Scientist: The target is a bacterial RelE/StbE family addiction module toxin: MNVFWTPTALDDLERIIDYIAERNLVAAIELHDLIQEKTDLLSHSSLMGRSGLVKGTRELVVHPYYVVVYDVANTVRVLRILHTSQQWSH

The starting nanobody, numbered sequentially along its chain, is: EVQLVESGGGLVQPGGSLTLSCAASGFAFRFYYMAWYRQAPGKKRELVAGVNANSKAYYMDSVKGRFTISRDNAKNSVYLQMNSLRAEDTAVYYCAALSFSNAAGKYWGQGTLVTVSS

Predicted structure:
Amino acid sequence: MNVFWTPTALDDLERIIDYIAERNLVAAIELHDLIQEKTDLLSHSSLMGRSGLVKGTRELVVHPYYVVVYDVANTVRVLRILHTSQQWSH
Amino acid sequence: EVQLVESGGGLVQPGGSLTLSCAASGFAFRFYYMAWYRQAPGKKRELVAGVNANSKAYYMDSVKGRFTISRDNAKNSVYLQMNSLRAEDTAVYYCAALSFSNAAGKYWGQGTLVTVSS
């Protein structure tokens, strides 16, 4: 099953990584690689994340501070990458 | 087809200088972070320096002050100016392109050998 990144999810990733890279390029590259590795696992295990807060979505914890929000239809769609501190504000 | 081609490697004496070049093709170069990595025999490949899409440069502590990374978006090229070379800088140097706007991963060159020896 293919994994597709929405424009919004790509923007989320870019903002997170650019912010970190200005302070620590090594950490930024390592986080980018980790997020890619974890989301690639969804191509074989699309239900490995937990049920998301929004109906029809799922959440994969990819790092202690970051969660990938996705859904599953014909493909896996990565919808957002959120900082974990932002999720509890519901 | 994405290609990254490194050049400029060679044999140089300690304290010497060398400039590495990386010519890129097959992708929208100006939107990519570009980086140099190196791998010494028997060691893991390690990051050396990076330059983001806005030409801001970043360096590992081991090379800071001695190496300068730069990019030329008109020529789709990345450079690594290496000064004050030491024996521990001996490695195969790899150019890499890092896509943060395309989650498909990163691209690697074939590498160019730098040998620092008396």
């Amino acid at each position: 099953m293919n994994v597709f990144w929405t424009p919004t999810a790509l923007d989320d990733l870019e903002r997170i990584i650019d912010y970190i890279a200005e302070r620590n390029l090594v950490a930024a590259i390592e986080l980018h690689d980790l997020i890619q590795e974890k989301t690639d696992l969804l191509s074989h295990s699309s239900l490995m994340g937990r049920s998301g807060l929004v109906k029809g979505t799922r959440e994969l914890v990819v790092h202690p501070y970051y969660v990938v929000v996705y859904d599953v239809a014909n493909t896996v769609r990565v919808l957002r990458i959120l900082h974990t501190s932002q999720q509890w504000s519901h | 087809e994405v290609q990254l081609v490194e050049s400029g490697g060679g044999l140089v004496q300690p304290g010497g200088s060398l400039t590495l070049s990386c010519a890129a093709s097959g992708f929208a170069f100006r939107f990519y972070y570009m980086a140099w990595y190196r791998q010494a025999p028997g060691k893991k490949r390690e990051l050396v320096a990076g330059v983001n899409a806005n030409s801001k440069a970043y360096y590992m502590d081991s090379v800071k002050g001695r190496f300068t990374i730069s990019r030329d978006n008109a020529k789709n090229s990345v450079y690594l100016q290496m000064n004050s070379l030491r024996a521990e800088d001996t490695a195969v140097y790899y150019c890499a392109a890092l896509s943060f706007s395309n989650a498909a991963g990163k691209y690697w060159g074939q590498g160019t050998l730098v040998t620092v020896s008396s």

All structures and binding effects here come from computation rather than measurement.

What happens on changing the binder's alanine 104 to leucine, in CDR3?

Colleague: The starting design has no reliable placement on the target, so Ala104 has no assignable partners. Predicted binding stays about the same. The placement remains uncertain, and the mutation is dropped.

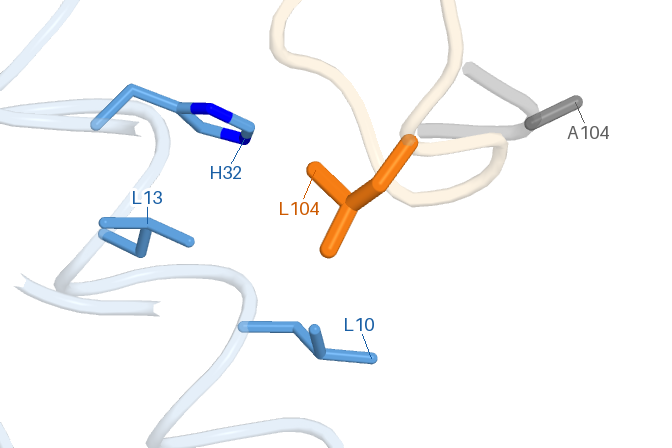
Alanine 104 to leucine, overlaid near target Leu10, Leu13 and His32, with the old side chain gray, the new one orange and target residues blue. Here and below, any dashes link polar atoms that lie close in one sampled model; the description keeps to bonds found in a majority of the models.

Scientist: What about tyrosine 58 to phenylalanine, in CDR2?

Colleague: Tyr58 likewise has no trustworthy contacts. This variant is a far better predicted binder and becomes the best design so far. Phe58 rests against target Ala21, Glu22 and Leu25. Removing the hydroxyl probably lets the ring settle onto this partly nonpolar helical patch without burying a polar group.

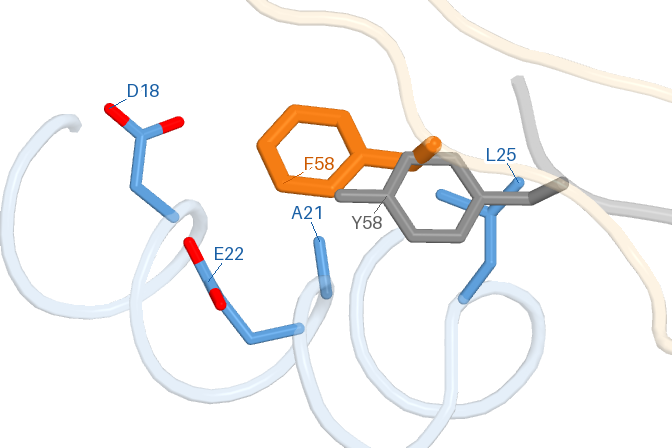
Tyrosine 58 to phenylalanine, beside target Asp18, Ala21, Glu22 and Leu25.

Scientist: From there, suppose we change glycine 50 to proline and phenylalanine 58 to tyrosine in CDR2, plus serine 101 to arginine in CDR3?

Colleague: Gly50 grazes target Leu25, Phe58 covers its patch, and Ser101 brushes target Leu10. The modelled interaction gets weaker. The binder shifts: Pro50 meets target Leu25, Val26 and Ile29, and Arg101 forms a salt bridge with target Glu14, but Tyr58 keeps only Leu25. The ring's lost packing may outweigh the gains, though the three effects cannot be separated.

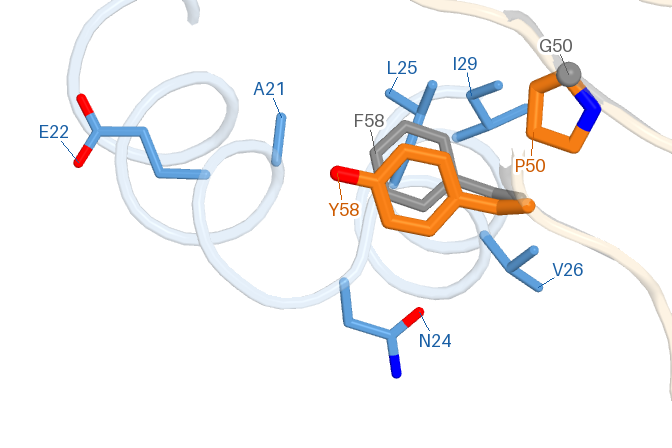
Phenylalanine 58 to tyrosine and glycine 50 to proline, overlaid near target Ala21, Glu22, Leu25, Val26 and Ile29.

Scientist: And asparagine 54 to arginine in CDR2, with serine 99 to leucine in CDR3?

Colleague: Asn54 only just reaches target Glu14, and Ser99 has a backbone hydrogen bond to target His32. The variant is superior by the score, so both mutations are kept. Arg54 forms salt bridges with target Asp11 and Glu14, while Leu99 merely skims target Gln36. Matching that acidic pair with a positive charge is the likely benefit, although neither mutation appears alone.

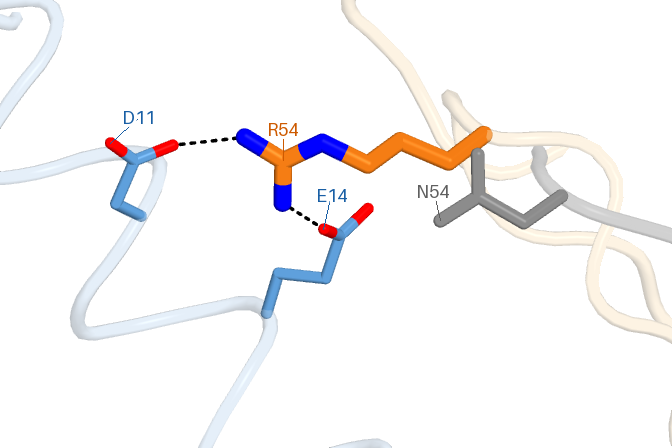
Asparagine 54 to arginine, with target Asp11 and Glu14.

Scientist: How does serine 101 to valine fare?

Colleague: Ser101 now donates a hydrogen bond to the backbone of target Trp5, on a strand. The mutation is expected to hurt considerably. Val101 finds no lasting partner, and binder Ala104 loses target Gln36. Apparently this loop gives up a polar anchor without placing valine anywhere useful.

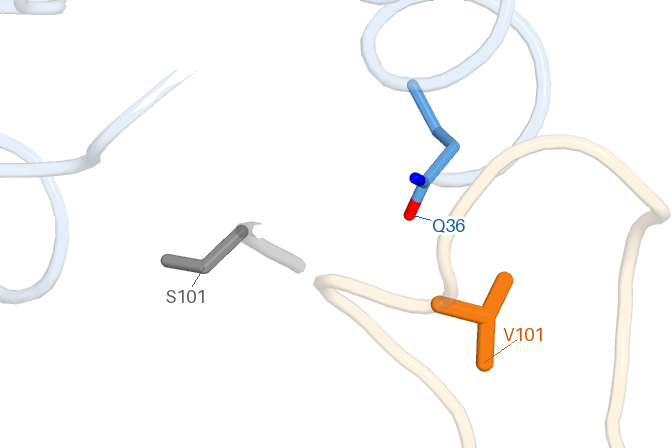
Serine 101 to valine, overlaid near target Gln36.

Scientist: What if serine 101 to valine comes with asparagine 102 to glycine and alanine 103 to proline?

Colleague: Ser101 has that same bond, Asn102 lies against target Asn2, and Ala103 has no regular partner. Together they give a better predicted binder, and all three join the best design so far. Val101 now packs against target Trp5, while Gly102 and Pro103 make no persistent contact. Since valine alone is unfavorable, one or both neighbors probably reshape the loop to present it: glycine permits unusual backbone angles, and proline restricts them.

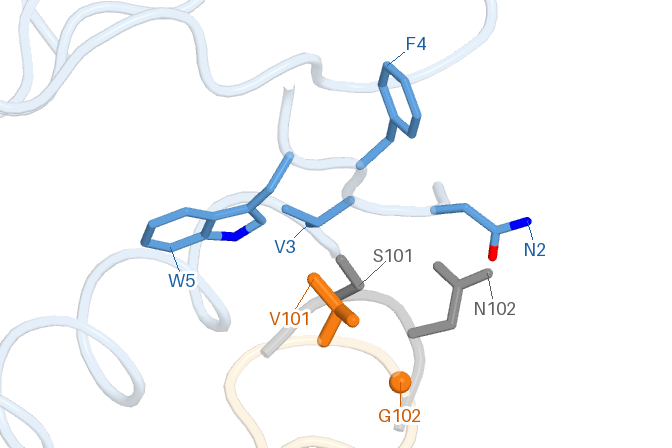
Serine 101 to valine and asparagine 102 to glycine, beside target Asn2, Val3, Phe4 and Trp5.

Scientist: On that loop, what does alanine 104 to valine do?

Colleague: Ala104 sits against target Gln36 and Asp40. The modelled interaction gets much weaker. Val104 trades that packing for a backbone hydrogen bond to Gln36, suggesting that a branched side chain fits poorly where a methyl group lies close to the helix.

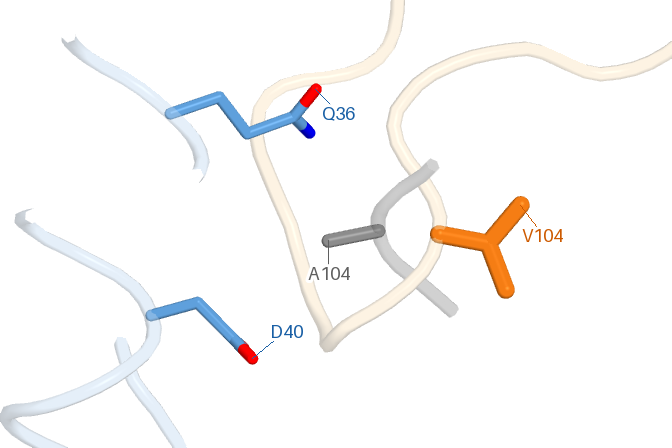
Alanine 104 to valine, with target Gln36 and Asp40.

Scientist: How about phenylalanine 58 to histidine, with glycine 105 to serine in CDR3?

Colleague: Phe58 spans target Asp18, Ala21, Glu22 and Leu25, and Gly105 grazes target Gln36. The pair is inferior by the score. His58 retains most of the packing and hydrogen-bonds to Asp18, while Ser105 bonds to target Asp33 and Gln36. These new bonds may not repay the cost of taking polar groups out of water.

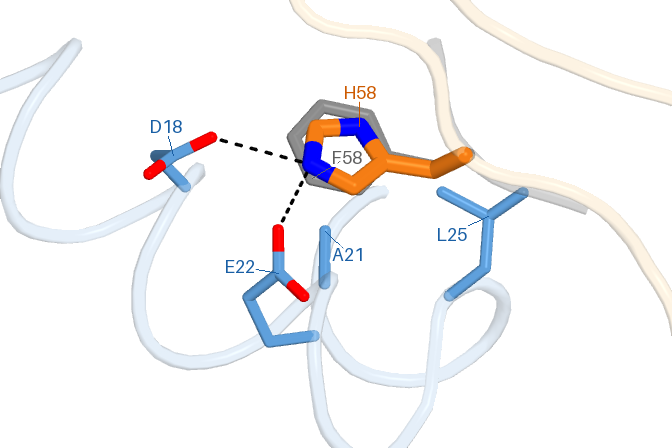
Phenylalanine 58 to histidine, among target Asp18, Ala21, Glu22 and Leu25.

Scientist: What comes of arginine 54 to lysine, phenylalanine 58 to glutamine and, in CDR3, phenylalanine 100 to valine?

Colleague: Arg54 holds the acidic pair, Phe58 its helical patch, and Phe100 contacts target Trp5, Leu10, Leu13 and Gln36. This is a far poorer predicted binder, with no dependable placement. Losing two aromatic rings plausibly removes too much packing, though the lysine may contribute.

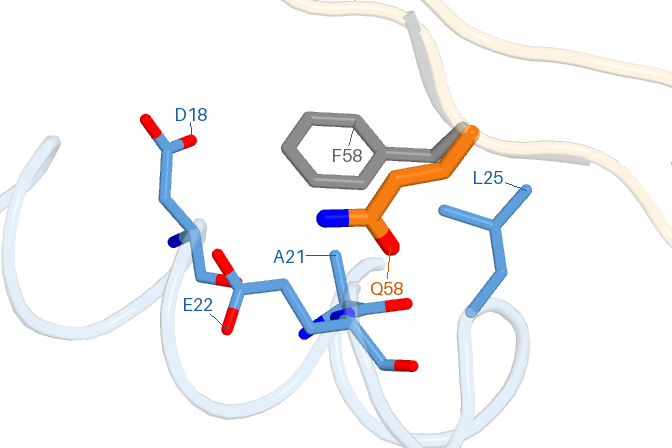
Phenylalanine 58 to glutamine, laid onto the earlier pose near target Asp18, Ala21, Glu22 and Leu25.

Scientist: And lysine 56 to arginine and tyrosine 59 to methionine in CDR2, with leucine 98 to histidine in CDR3?

Colleague: Lys56 forms a salt bridge with target Glu22, Tyr59 brushes target Leu25, and Leu98 leans on target Ile29 and His32. The combination is expected to hurt. Arg56 preserves the bridge and Met59 stays peripheral, while His98 gains a hydrogen bond to target Asp33 but loses Ile29. That lost nonpolar contact is a possible cause.

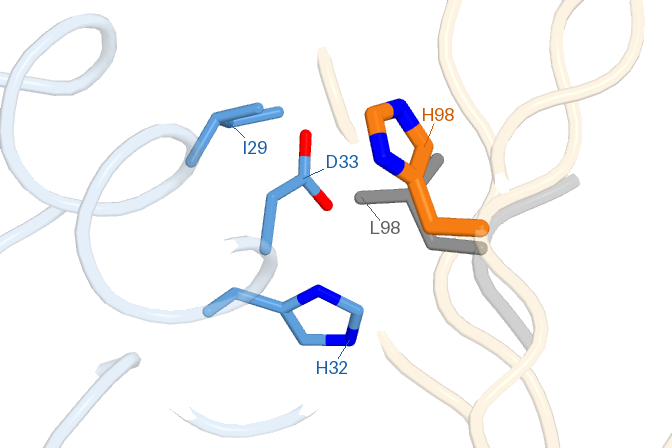
Leucine 98 to histidine, with target Ile29, His32 and Asp33.

Scientist: What about glycine 105 to lysine?

Colleague: Gly105 makes only glancing contact with target Gln36. By the score, the variant is far inferior. Lys105 finds no stable partner, and binder Leu98 and Phe100 lose target Ile29 and Gln36, respectively. The loop may need glycine's small size or flexibility here.

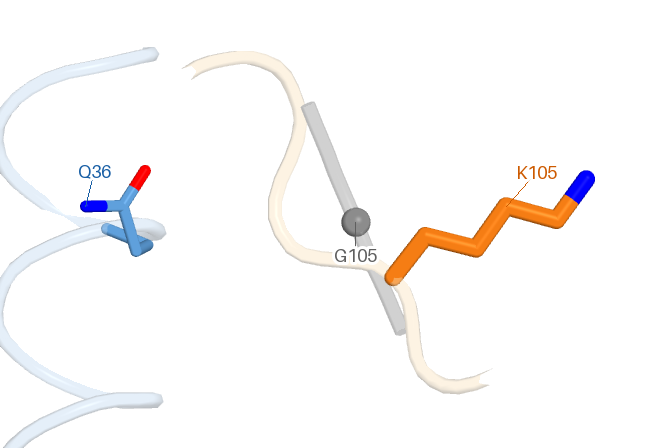
Glycine 105 to lysine, near target Gln36.

Scientist: Suppose we combine asparagine 52 to histidine in CDR2, phenylalanine 58 to tyrosine and leucine 99 to tyrosine?

Colleague: Asn52 hydrogen-bonds to target Asp18, Phe58 packs alongside, and Leu99 hardly reaches target Gln36. The modelled interaction becomes far weaker, and no clear binding arrangement emerges. All three side chains grow, so crowding is possible, but there are no contacts to confirm it.

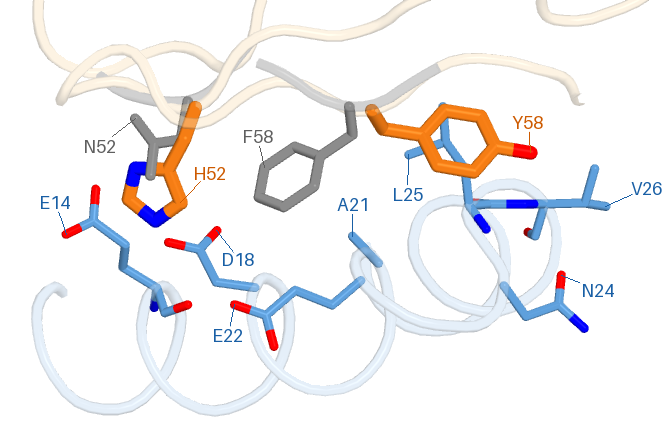
Phenylalanine 58 to tyrosine and asparagine 52 to histidine, laid onto the earlier pose near target Glu14, Asp18, Ala21, Glu22 and Leu25.

Scientist: How do phenylalanine 100 to methionine and valine 101 to glycine fare?

Colleague: Both old residues contact target Trp5, and Phe100 also reaches target Leu10, Leu13 and Gln36. The result is a much poorer predicted binder. Met100 lies against target Leu13, Ile17 and His32, while Gly101 makes only faint contacts. The loop seems to lose its hold on Trp5.

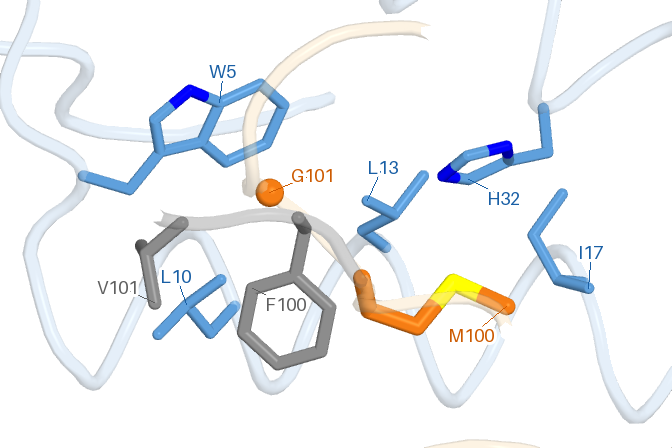
Phenylalanine 100 to methionine and valine 101 to glycine, overlaid near target Trp5, Leu10, Leu13, Ile17 and His32.

Scientist: And phenylalanine 100 to tyrosine, with lysine 106 to arginine, also in CDR3?

Colleague: Phe100 occupies that nonpolar cluster, and Lys106 forms a salt bridge with target Asp33. These mutations are expected to hurt badly. Arg106 keeps the bridge, but Tyr100 sits by target Gln36, Glu37 and Asp40, and binder Val101 leaves target Trp5. The hydroxyl may steer the ring toward polar surroundings, though its effect is not isolated.

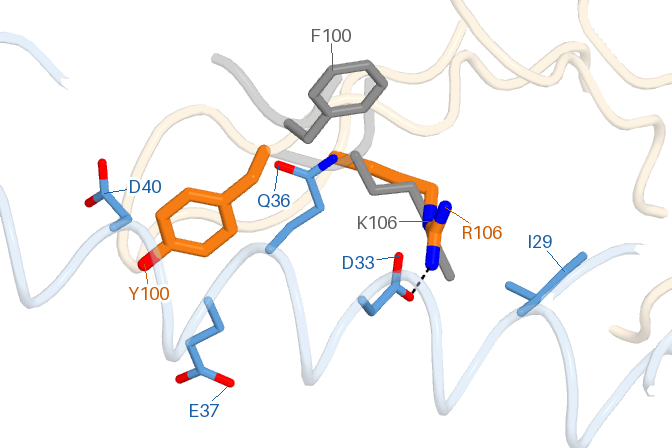
Phenylalanine 100 to tyrosine and lysine 106 to arginine, overlaid near target Asp33, Gln36, Glu37 and Asp40.

Scientist: What does alanine 53 to leucine do, in CDR2?

Colleague: Ala53 lightly touches target Glu14. The variant is markedly inferior by the score. Leu53 gains nothing locally, while binder Leu98 loses target Ile29 and His32, and Phe100 loses target Trp5. The local contacts don't explain this distant disturbance.

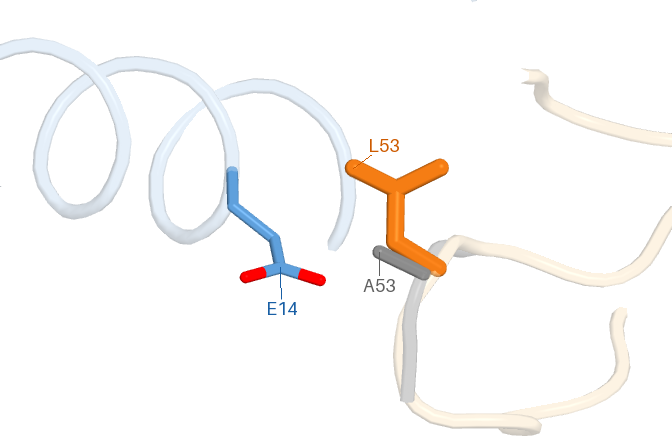
Alanine 53 to leucine, beside target Glu14.

Scientist: What about phenylalanine 58 to tyrosine, glycine 102 to asparagine and glycine 105 to lysine?

Colleague: Phe58 covers its usual patch, Gly102 has no regular partner, and Gly105 skims target Gln36. The modelled interaction weakens sharply, leaving the placement uncertain. Tyr58 and Lys105 are each unfavorable in single comparisons, so both are suspects; Asn102's share is unknown.

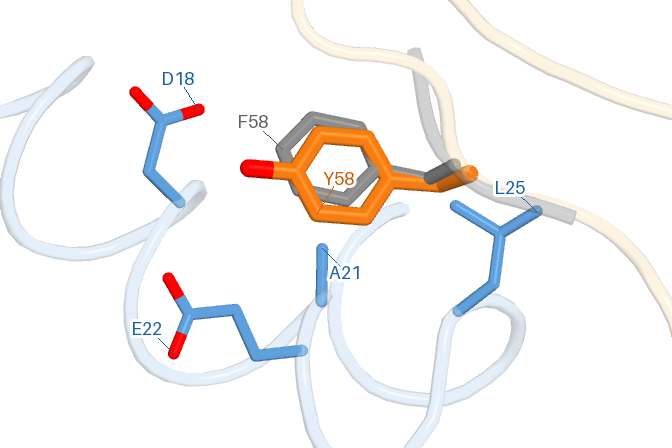
Phenylalanine 58 to tyrosine, with target Asp18, Ala21, Glu22 and Leu25.

Scientist: And glycine 50 to arginine?

Colleague: Gly50 scarcely contacts target Leu25. Arginine makes this a far poorer predicted binder. It hydrogen-bonds to target His32, but the binder's framework residues Leu47 and Met60 both lose target Val26. The long side chain probably wedges the surfaces apart.

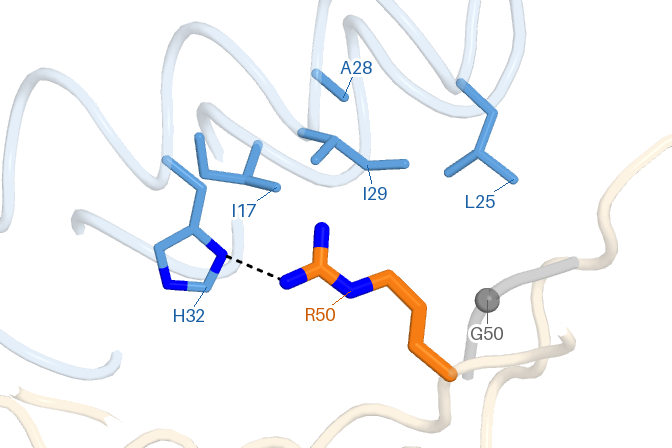
Glycine 50 to arginine, among target Ile17, Leu25, Ala28, Ile29 and His32.

Scientist: How about arginine 54 to tyrosine with glycine 105 to glutamate?

Colleague: Arg54 pairs with target Asp11 and Glu14, and Gly105 lies at the edge of target Gln36. This is expected to hurt greatly, and the binder cannot be placed reliably. Removing a positive charge and adding a negative one likely suits this acidic surface poorly.

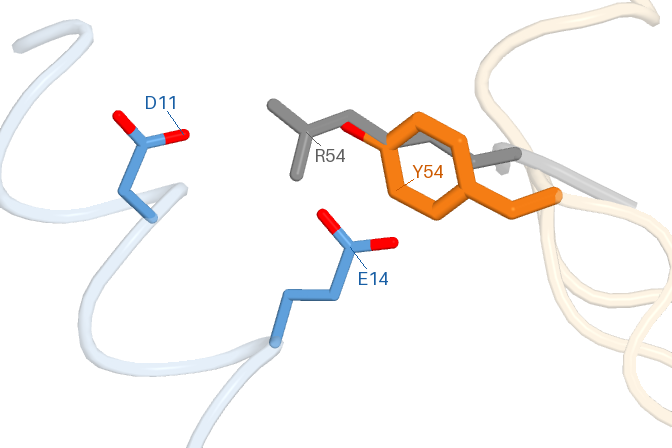
Arginine 54 to tyrosine, near target Asp11 and Glu14.

Scientist: What happens with asparagine 52 to methionine?

Colleague: Asn52 nestles against target Asp18 and hydrogen-bonds to it. The modelled interaction gets much weaker, with no convincing placement. Methionine is longer and cannot donate that bond, and either difference could explain the loss.

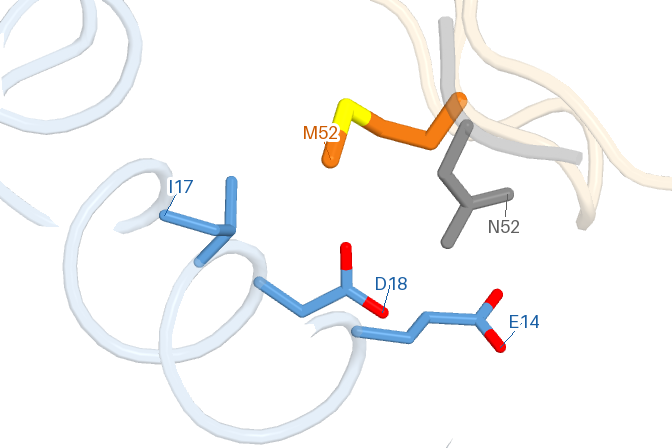
Asparagine 52 to methionine, with target Glu14, Ile17 and Asp18.

Scientist: Which design is best overall?

Colleague: The one carrying Arg54, Phe58, Leu99, Val101, Gly102 and Pro103. It is a far better predicted binder than the start, with a confidently modelled interface. Its sequence is: EVQLVESGGGLVQPGGSLTLSCAASGFAFRFYYMAWYRQAPGKKRELVAGVNARSKAFYMDSVKGRFTISRDNAKNSVYLQMNSLRAEDTAVYYCAALLFVGPAGKYWGQGTLVTVSS

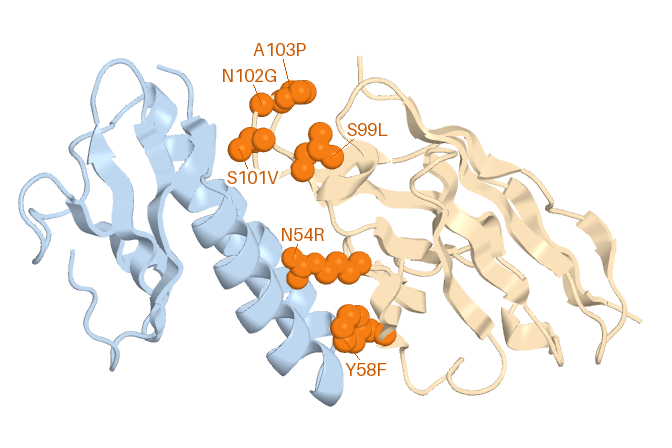
The whole final complex, with the target pale blue, the binder pale orange and side chains that differ from the start as orange spheres.

Scientist: So what does this target want from a binder?

Colleague: The predictions favor two phenylalanine anchors: Phe58 against target Asp18, Ala21, Glu22 and Leu25, and Phe100 against target Trp5, Leu10, Leu13 and Gln36. Nonpolar binder residues Leu47, Met60 and Leu98 cover the target's Leu25, Val26 and Ile29 between them. Val101 adds packing against target Trp5, but is favored only in the loop carrying Gly102 and Pro103.

Around these, they favor positive charges and hydrogen bond donors facing the target's acids: binder Arg54 for Asp11 and Glu14, Lys56 for Glu22, Lys106 for Asp33, and Asn52 and CDR1's Tyr33 for Asp18.

They disfavor polar replacements for either anchor, even tyrosine, although the evidence at 100 comes from combined mutations. They also disfavor replacing Asn52 or adding bulk at binder positions 50, 53, 104 and 105, where small residues appear to let the surrounding contacts form.